# Mutating a minibinder against a FeoA-like protein

The target is a ferrous iron transporter FeoA-like domain-containing protein from Bacillota, or possibly one domain of it. Its site is an exposed strand edge, flanked by helices on one side and a largely hydrophobic sheet face on the other.

Target sequence: MEQKMIPLSRVPEGRAARVVRLLTTGEMRRRLQDIGLIQGTKIECLQKSPAGDPVAYYVRGAVIALRSEDSDHIMVQYA

Starting binder, 90 residues: GKTPMEYLEEFLARMSELLGLEFRPDAFVDEYGNFVFIVEVRPKGVSDEELKDPEIERKFRRAFKEGAKRLLVLMEYVQGIVDAEAAANQ

A model of the two together, with the target as the first chain:
């Protein structure tokens, strides 16, 4: 049985998922890892802008606001 | 730029007083040219033992949701200023 992973950008407001892997690179990846966005970490979509982008997420005591260009590269799965 | 970080810092100073939180703001430009805001938050004066109390944790999360909504409004406002300056063409 293989678990499906989706990009974080597809997680609807009010829902949480767990990180599978980061496909981000460079400074973005380093910064995300520094706040604890690593495999198994719970991340929640707190609030979407009215246009649907950017979106605020909650992870381990951090609020991060990302656009889909970045959140497309954060793979997650539902609990 | 200096302007996105300055706006973020002013916003967070007000929220820190209101919510009793410590904020560590960060901003940078991603590989696509977008401004990214990362705000690490810690409860001010709250120990790890105190955070085990579900009531304290719930208060913290409500504050995050309110802060997140305002942060997104701020981000769009700041992005508009940056876009307008770029369109005026350096």
């Amino acid at each position: 049985m293989e678990q499906k992973m989706i990009p974080l950008s597809r997680v609807p407001e009010g829902r949480a998922a767990r990180v599978v892997r980061l496909l981000t690179t460079g400074e973005m990846r380093r910064r995300l890892q520094d706040i604890g966005l690593i495999q198994g970490t719970k991340i929640e979509c707190l609030q979407k802008s009215p246009a649907g982008d950017p979106v605020a997420y909650y992870v381990r005591g951090a609020v991060i606001a990302l656009r889909s260009e970045d959140s497309d590269h954060i793979m997650v799965q539902y609990a | 730029g200096k302007t996105p970080m300055e706006y973020l810092e002013e916003f967070l100073a007000r929220m820190s007083e209101l919510l009793g939180l410590e904020f560590r703001p960060d901003a940078f430009v991603d590989e696509y040219g977008n401004f990214v805001f990362i705000v690490e938050v810690r409860p001010k004066g709250v120990s790890d033992e105190e955070l085990k109390d579900p009531e304290i944790e719930r208060k913290f999360r409500r504050a995050f949701k309110e802060g997140a909504k305002r942060l997104l409004v701020l981000m769009e406002y700041v992005q508009g200023i940056v876009d307008a300056e770029a369109a005026a063409n350096q």

The binder's second strand pairs with the backbone of target Gly61, Val63 and Ala65, while its third helix covers the sheet face. All structures and binding effects described here are computed predictions, not measurements.

## F28Y

Binder Phe28, in the first strand, rests against target Glu27, Met28 and Arg31. What does tyrosine do here?

Predicted binding holds steady. Tyr28 keeps Met28 and Arg31 but loses Glu27, and its hydroxyl finds no evident partner.

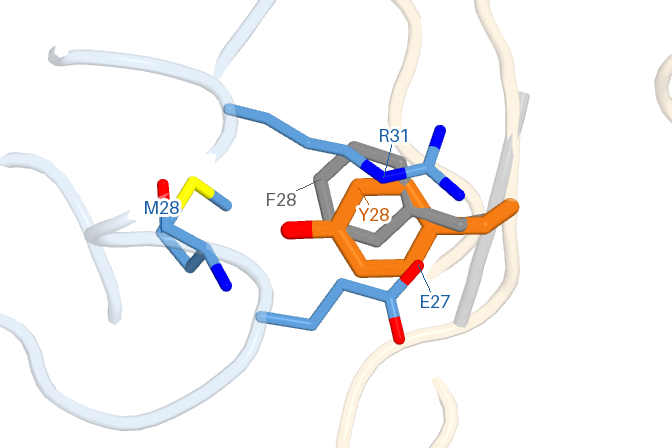
F28Y beside target Glu27, Met28 and Arg31, with the old side chain gray, the new one orange and target residues blue. Each close-up shows one of several predicted models, with close polar atoms joined by dashes; the text goes by what most predictions agree on, which may be fewer bonds.

## F28I and Y32F

What if that same Phe28 becomes isoleucine while binder loop residue Tyr32, touching target Glu69, becomes phenylalanine?

The candidate comes out level in the prediction. Ile28 still meets target Met28 and Arg31, and Phe32 meets Glu69, so neither the ring at 28 nor the hydroxyl at 32 seems essential.

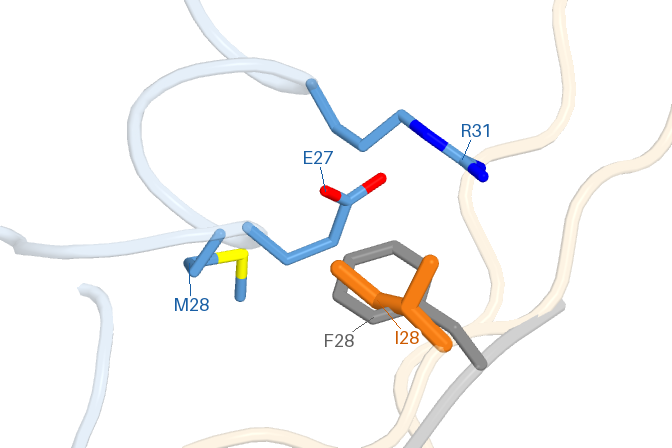
F28I with target Glu27, Met28 and Arg31.

## D30S and Y32H

Binder Asp30, in the first strand, sits near the like charge of target Asp70. How does serine fare, with histidine replacing Tyr32 against target Glu69?

The prediction hardly moves. Both new residues hydrogen-bond to Asp70, and His32 retains Glu69. These bonds may merely replace bonds to water.

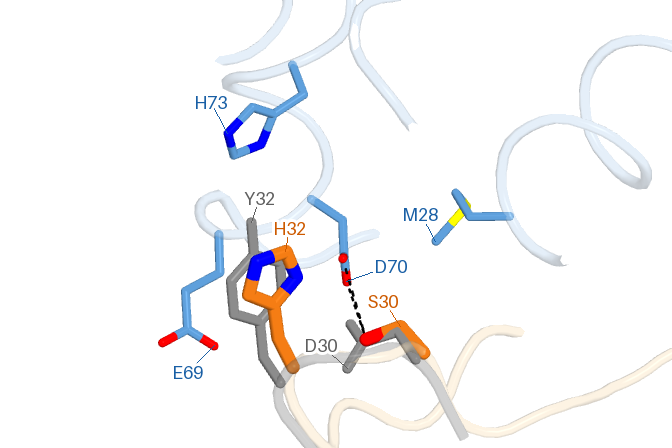
Y32H and D30S near target Met28, Glu69, Asp70 and His73.

## D30S

Does changing only binder Asp30, beside target Asp70, matter?

Predicted binding stays about the same. Ser30 again hydrogen-bonds to Asp70, and the tie suggests that the original repulsion costs little.

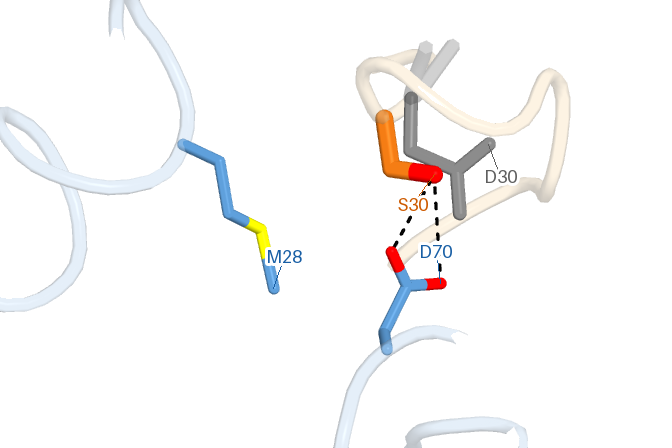
D30S with target Met28 and Asp70.

## E76D

Binder Glu76, in the third helix, touches target Pro54. What follows from shortening it to aspartate?

The result is a predicted tie. Asp76 exchanges that contact for a salt bridge with target Arg67, apparently an even trade.

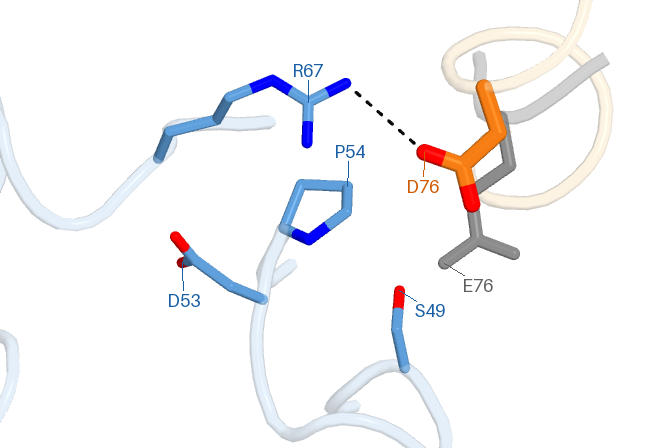
E76D among target Ser49, Asp53, Pro54 and Arg67.

## D26Q

Binder Asp26, in the first strand, forms a salt bridge with target Arg31. What happens with neutral glutamine?

Binding is predicted to stay similar, so the starting design remains the current lead. Gln26 hydrogen-bonds to Arg31, and binder Glu76 gains a salt bridge with target Arg67, which together may offset the loss.

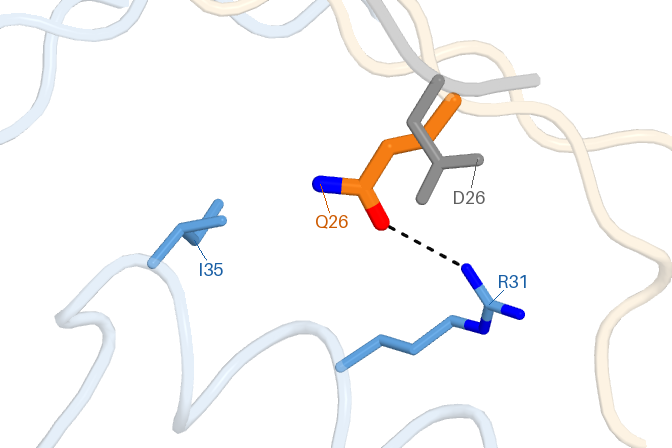
D26Q beside target Arg31 and Ile35.

## G67F

Binder Gly67, in the third helix, makes no lasting contact with the target. How does phenylalanine compare?

It is predicted to boost binding greatly, and this candidate becomes the current lead. Phe67 lies against target Val63, while binder Glu76 forms a salt bridge with target Arg67. The ring probably fills a hydrophobic gap, and replacing flexible glycine may also steady the helix.

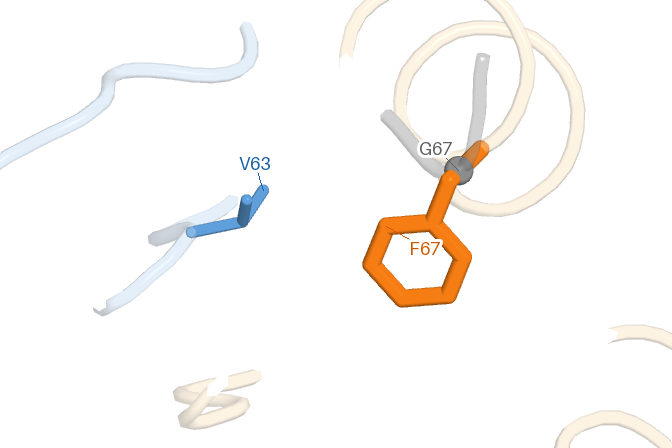
G67F with target Val63.

## F64V

One helical turn away, binder Phe64 leans on target Tyr58. What does the smaller valine do?

It comes out ahead in the prediction and joins G67F in the current lead. Val64 keeps Tyr58, which binder Arg61 now also touches, and binder Val36 reaches target Leu66. With Phe67 nearby, less bulk may let the helix settle better.

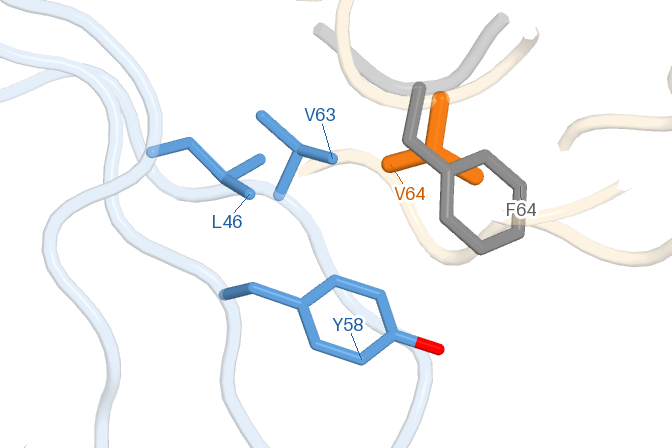
F64V near target Leu46, Tyr58 and Val63.

## Y32E and F37R

Binder Tyr32 touches target Glu69, and binder Phe37, in the second strand, pairs with the backbone of target Ala65. What if they become glutamate and arginine?

Together they are predicted to diminish binding sharply, and both are dropped. Glu32 loses its contact, perhaps repelled by Glu69. Arg37 keeps the backbone bond and touches target Met28, but binder Asp30, Asn34 and Val36 lose packing against the target. Charge may be poorly tolerated along this hydrophobic strand, though either mutation could be responsible.

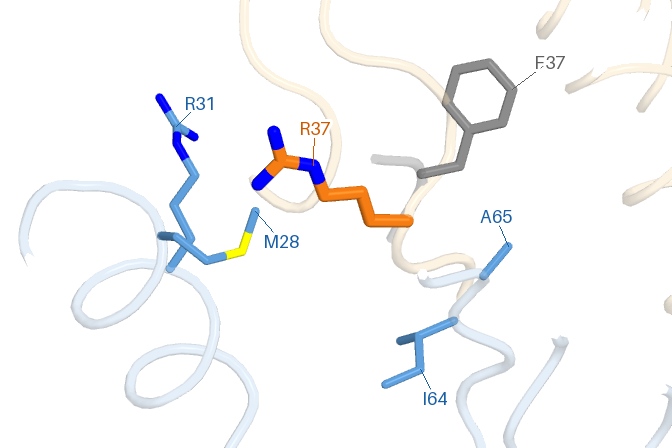
F37R among target Met28, Arg31, Ile64 and Ala65.

## Y32H and M75H

Binder Met75, in the third helix, contacts target Pro54, Ala65 and Leu66. How do histidines fare here and in place of Tyr32, beside target Glu69?

The prediction puts them level with the current lead, which stays. His32 keeps Glu69, while His75 keeps Pro54 and Ala65 and swaps Leu66 for target Arg67, seemingly a comparable fit.

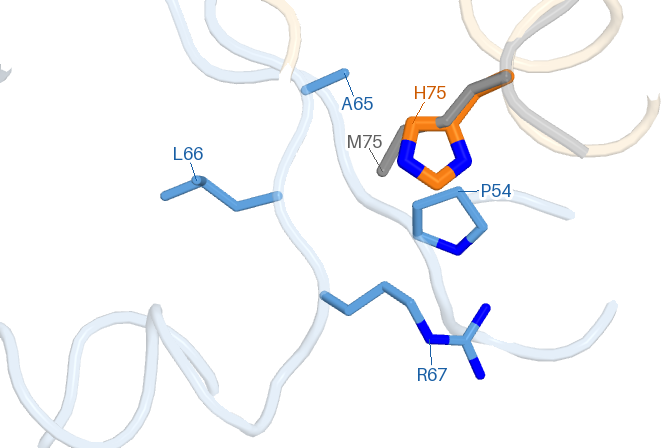
M75H with target Pro54, Ala65, Leu66 and Arg67.

## D30E and V64Y

Binder Asp30 now touches target Asp70, and binder Val64 touches target Tyr58. What comes of enlarging both?

This candidate comes out behind in the prediction and is set aside. Glu30 adds target Met28 but stays near Asp70's negative charge. Tyr64 keeps Tyr58, while binder Arg61 loses it and binder Lys65 gains target Leu46. Renewed crowding at 64 is plausible, but the two effects cannot be separated.

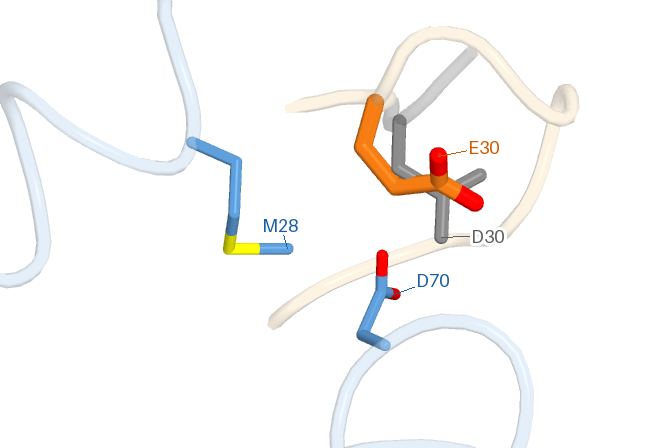
D30E beside target Met28 and Asp70.

## F35L and M75H

Binder Phe35, in the second strand, only grazes target Ala65. What if it becomes leucine while histidine replaces Met75 against target Pro54, Ala65 and Leu66?

The pair is predicted to boost binding, and both enter the current lead. Leu35 still just brushes Ala65, His75 meets target Pro54 and Arg67, and binder Phe37 settles against Ala65. The earlier tie involving M75H hints that Leu35 matters, alone or in combination, but the contacts do not explain the gain.

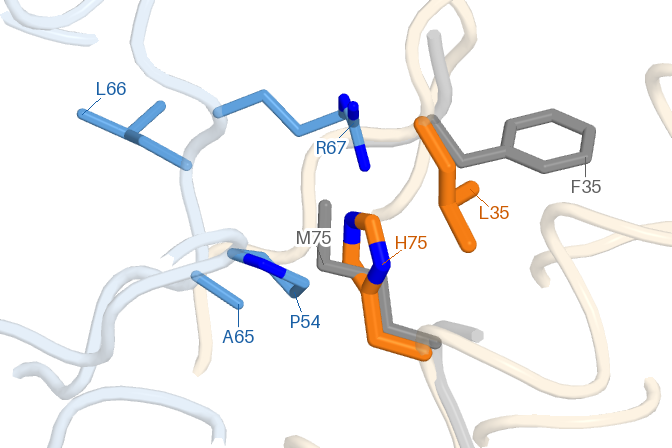
M75H and F35L near target Pro54, Ala65, Leu66 and Arg67.

## Y32H

Binder Tyr32 still rests on target Glu69. What does histidine do on its own?

It leaves predicted binding essentially unchanged and is not kept. His32 adds a hydrogen bond to Glu69, and binder Gln79 adds one to target Arg67. Competition from water may limit their value.

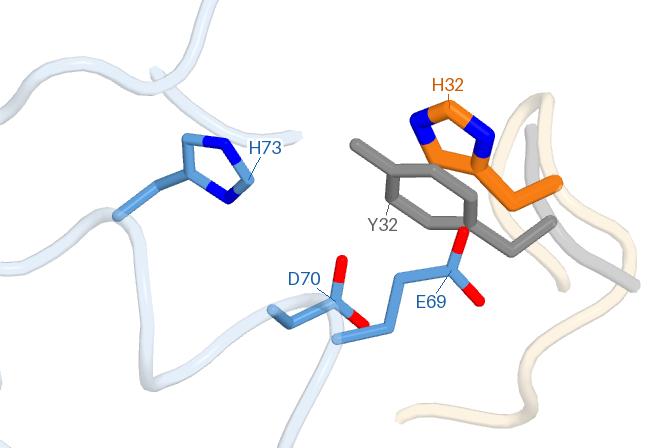
Y32H with target Glu69, Asp70 and His73.

## L71R

Binder Leu71, in the third helix, lightly touches target Val63 and Ala65. How does arginine fare?

It comes out far behind in the prediction, so leucine stays. Arg71 only skims target Val63, Ile64 and Ala65, while binder Phe37 loses both its packing and its backbone bond with Ala65. A partly buried charge probably disturbs the strand pairing.

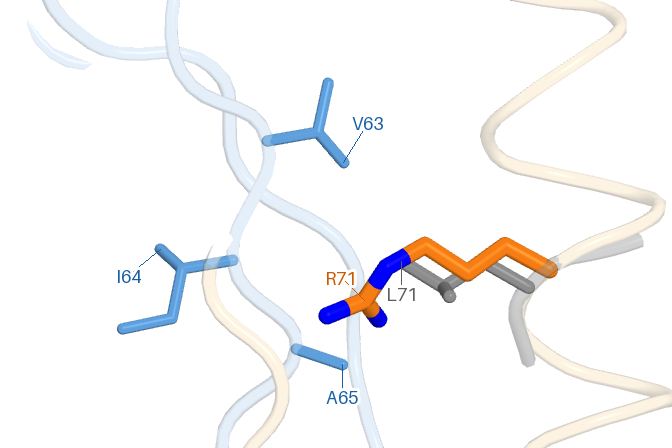
L71R beside target Val63, Ile64 and Ala65.

## E57R

Binder Glu57, in the third helix, has no consistent partner on the target. Does reversing its charge matter?

The prediction is about the same, and the current lead stands. Arg57 finds no partner either, presumably lying too far from the target.

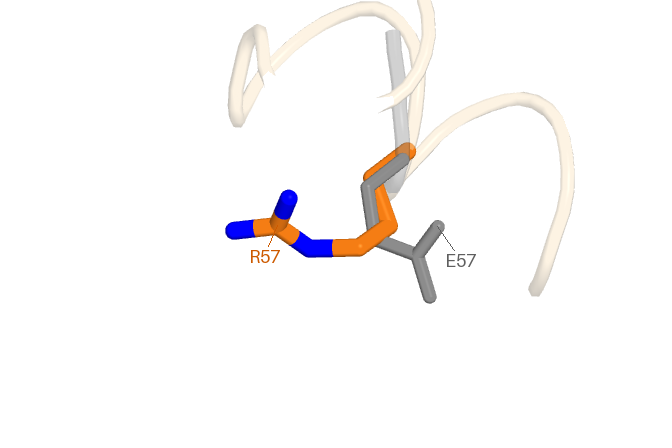
E57R, with no target residue close enough to draw.

## V39I

Binder Val39, in the second strand, pairs with the backbone of target Val63. What does isoleucine change?

Predicted binding is much the same, and valine stays. Ile39 preserves the bond, as expected of a backbone interaction, while binder Ile38 loses target Ile64 at no apparent net cost.

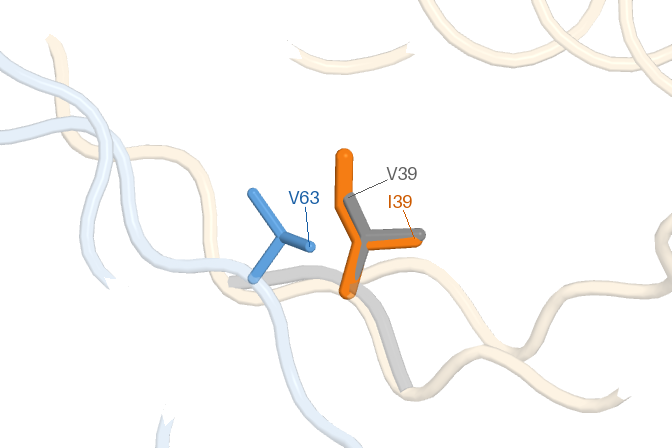
V39I with target Val63.

## The design with F35L, F64V, G67F and M75H

The best candidate overall carries these four mutations. It comes out far ahead of the start in the prediction, with a confidently modelled interface.

Final sequence: GKTPMEYLEEFLARMSELLGLEFRPDAFVDEYGNLVFIVEVRPKGVSDEELKDPEIERKFRRAVKEFAKRLLVLHEYVQGIVDAEAAANQ

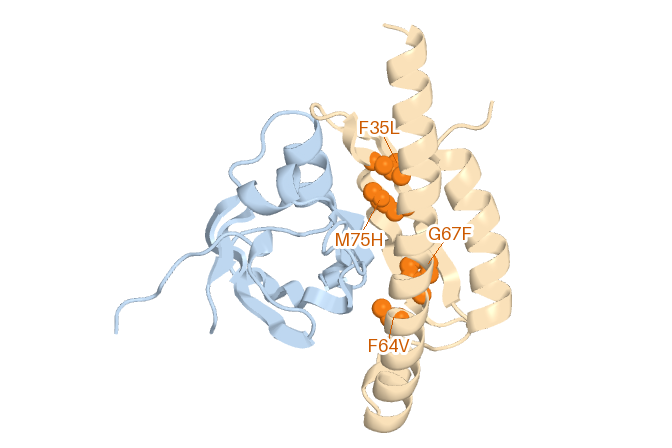
The final complex, with the target pale blue, the binder pale orange and side chains that differ from the start as orange spheres.

## What does this target want from a binder?

The predictions favor a strand whose positions 37, 39 and 41 pair with target Ala65, Val63 and Gly61, backed by a hydrophobic helix face. On that helix, they favor a large nonpolar side chain at 67 against target Val63 and a compact one at 64 against target Tyr58. Binder Ala68 covers target Leu46, and binder Leu72 spans target Gln47, Lys48 and Pro54 through Ala56. Leucine at binder position 35 and histidine at 75 are favored as a pair.

Around this core, binder Asp26, Arg61 and Lys65 form salt bridges with target Arg31, Glu44 and Glu13, respectively, though adjusting polar contacts at the rim generally changes predicted binding little. The predictions argue against glycine at 67, arginine at 71, and the combinations Y32E with F37R and D30E with V64Y.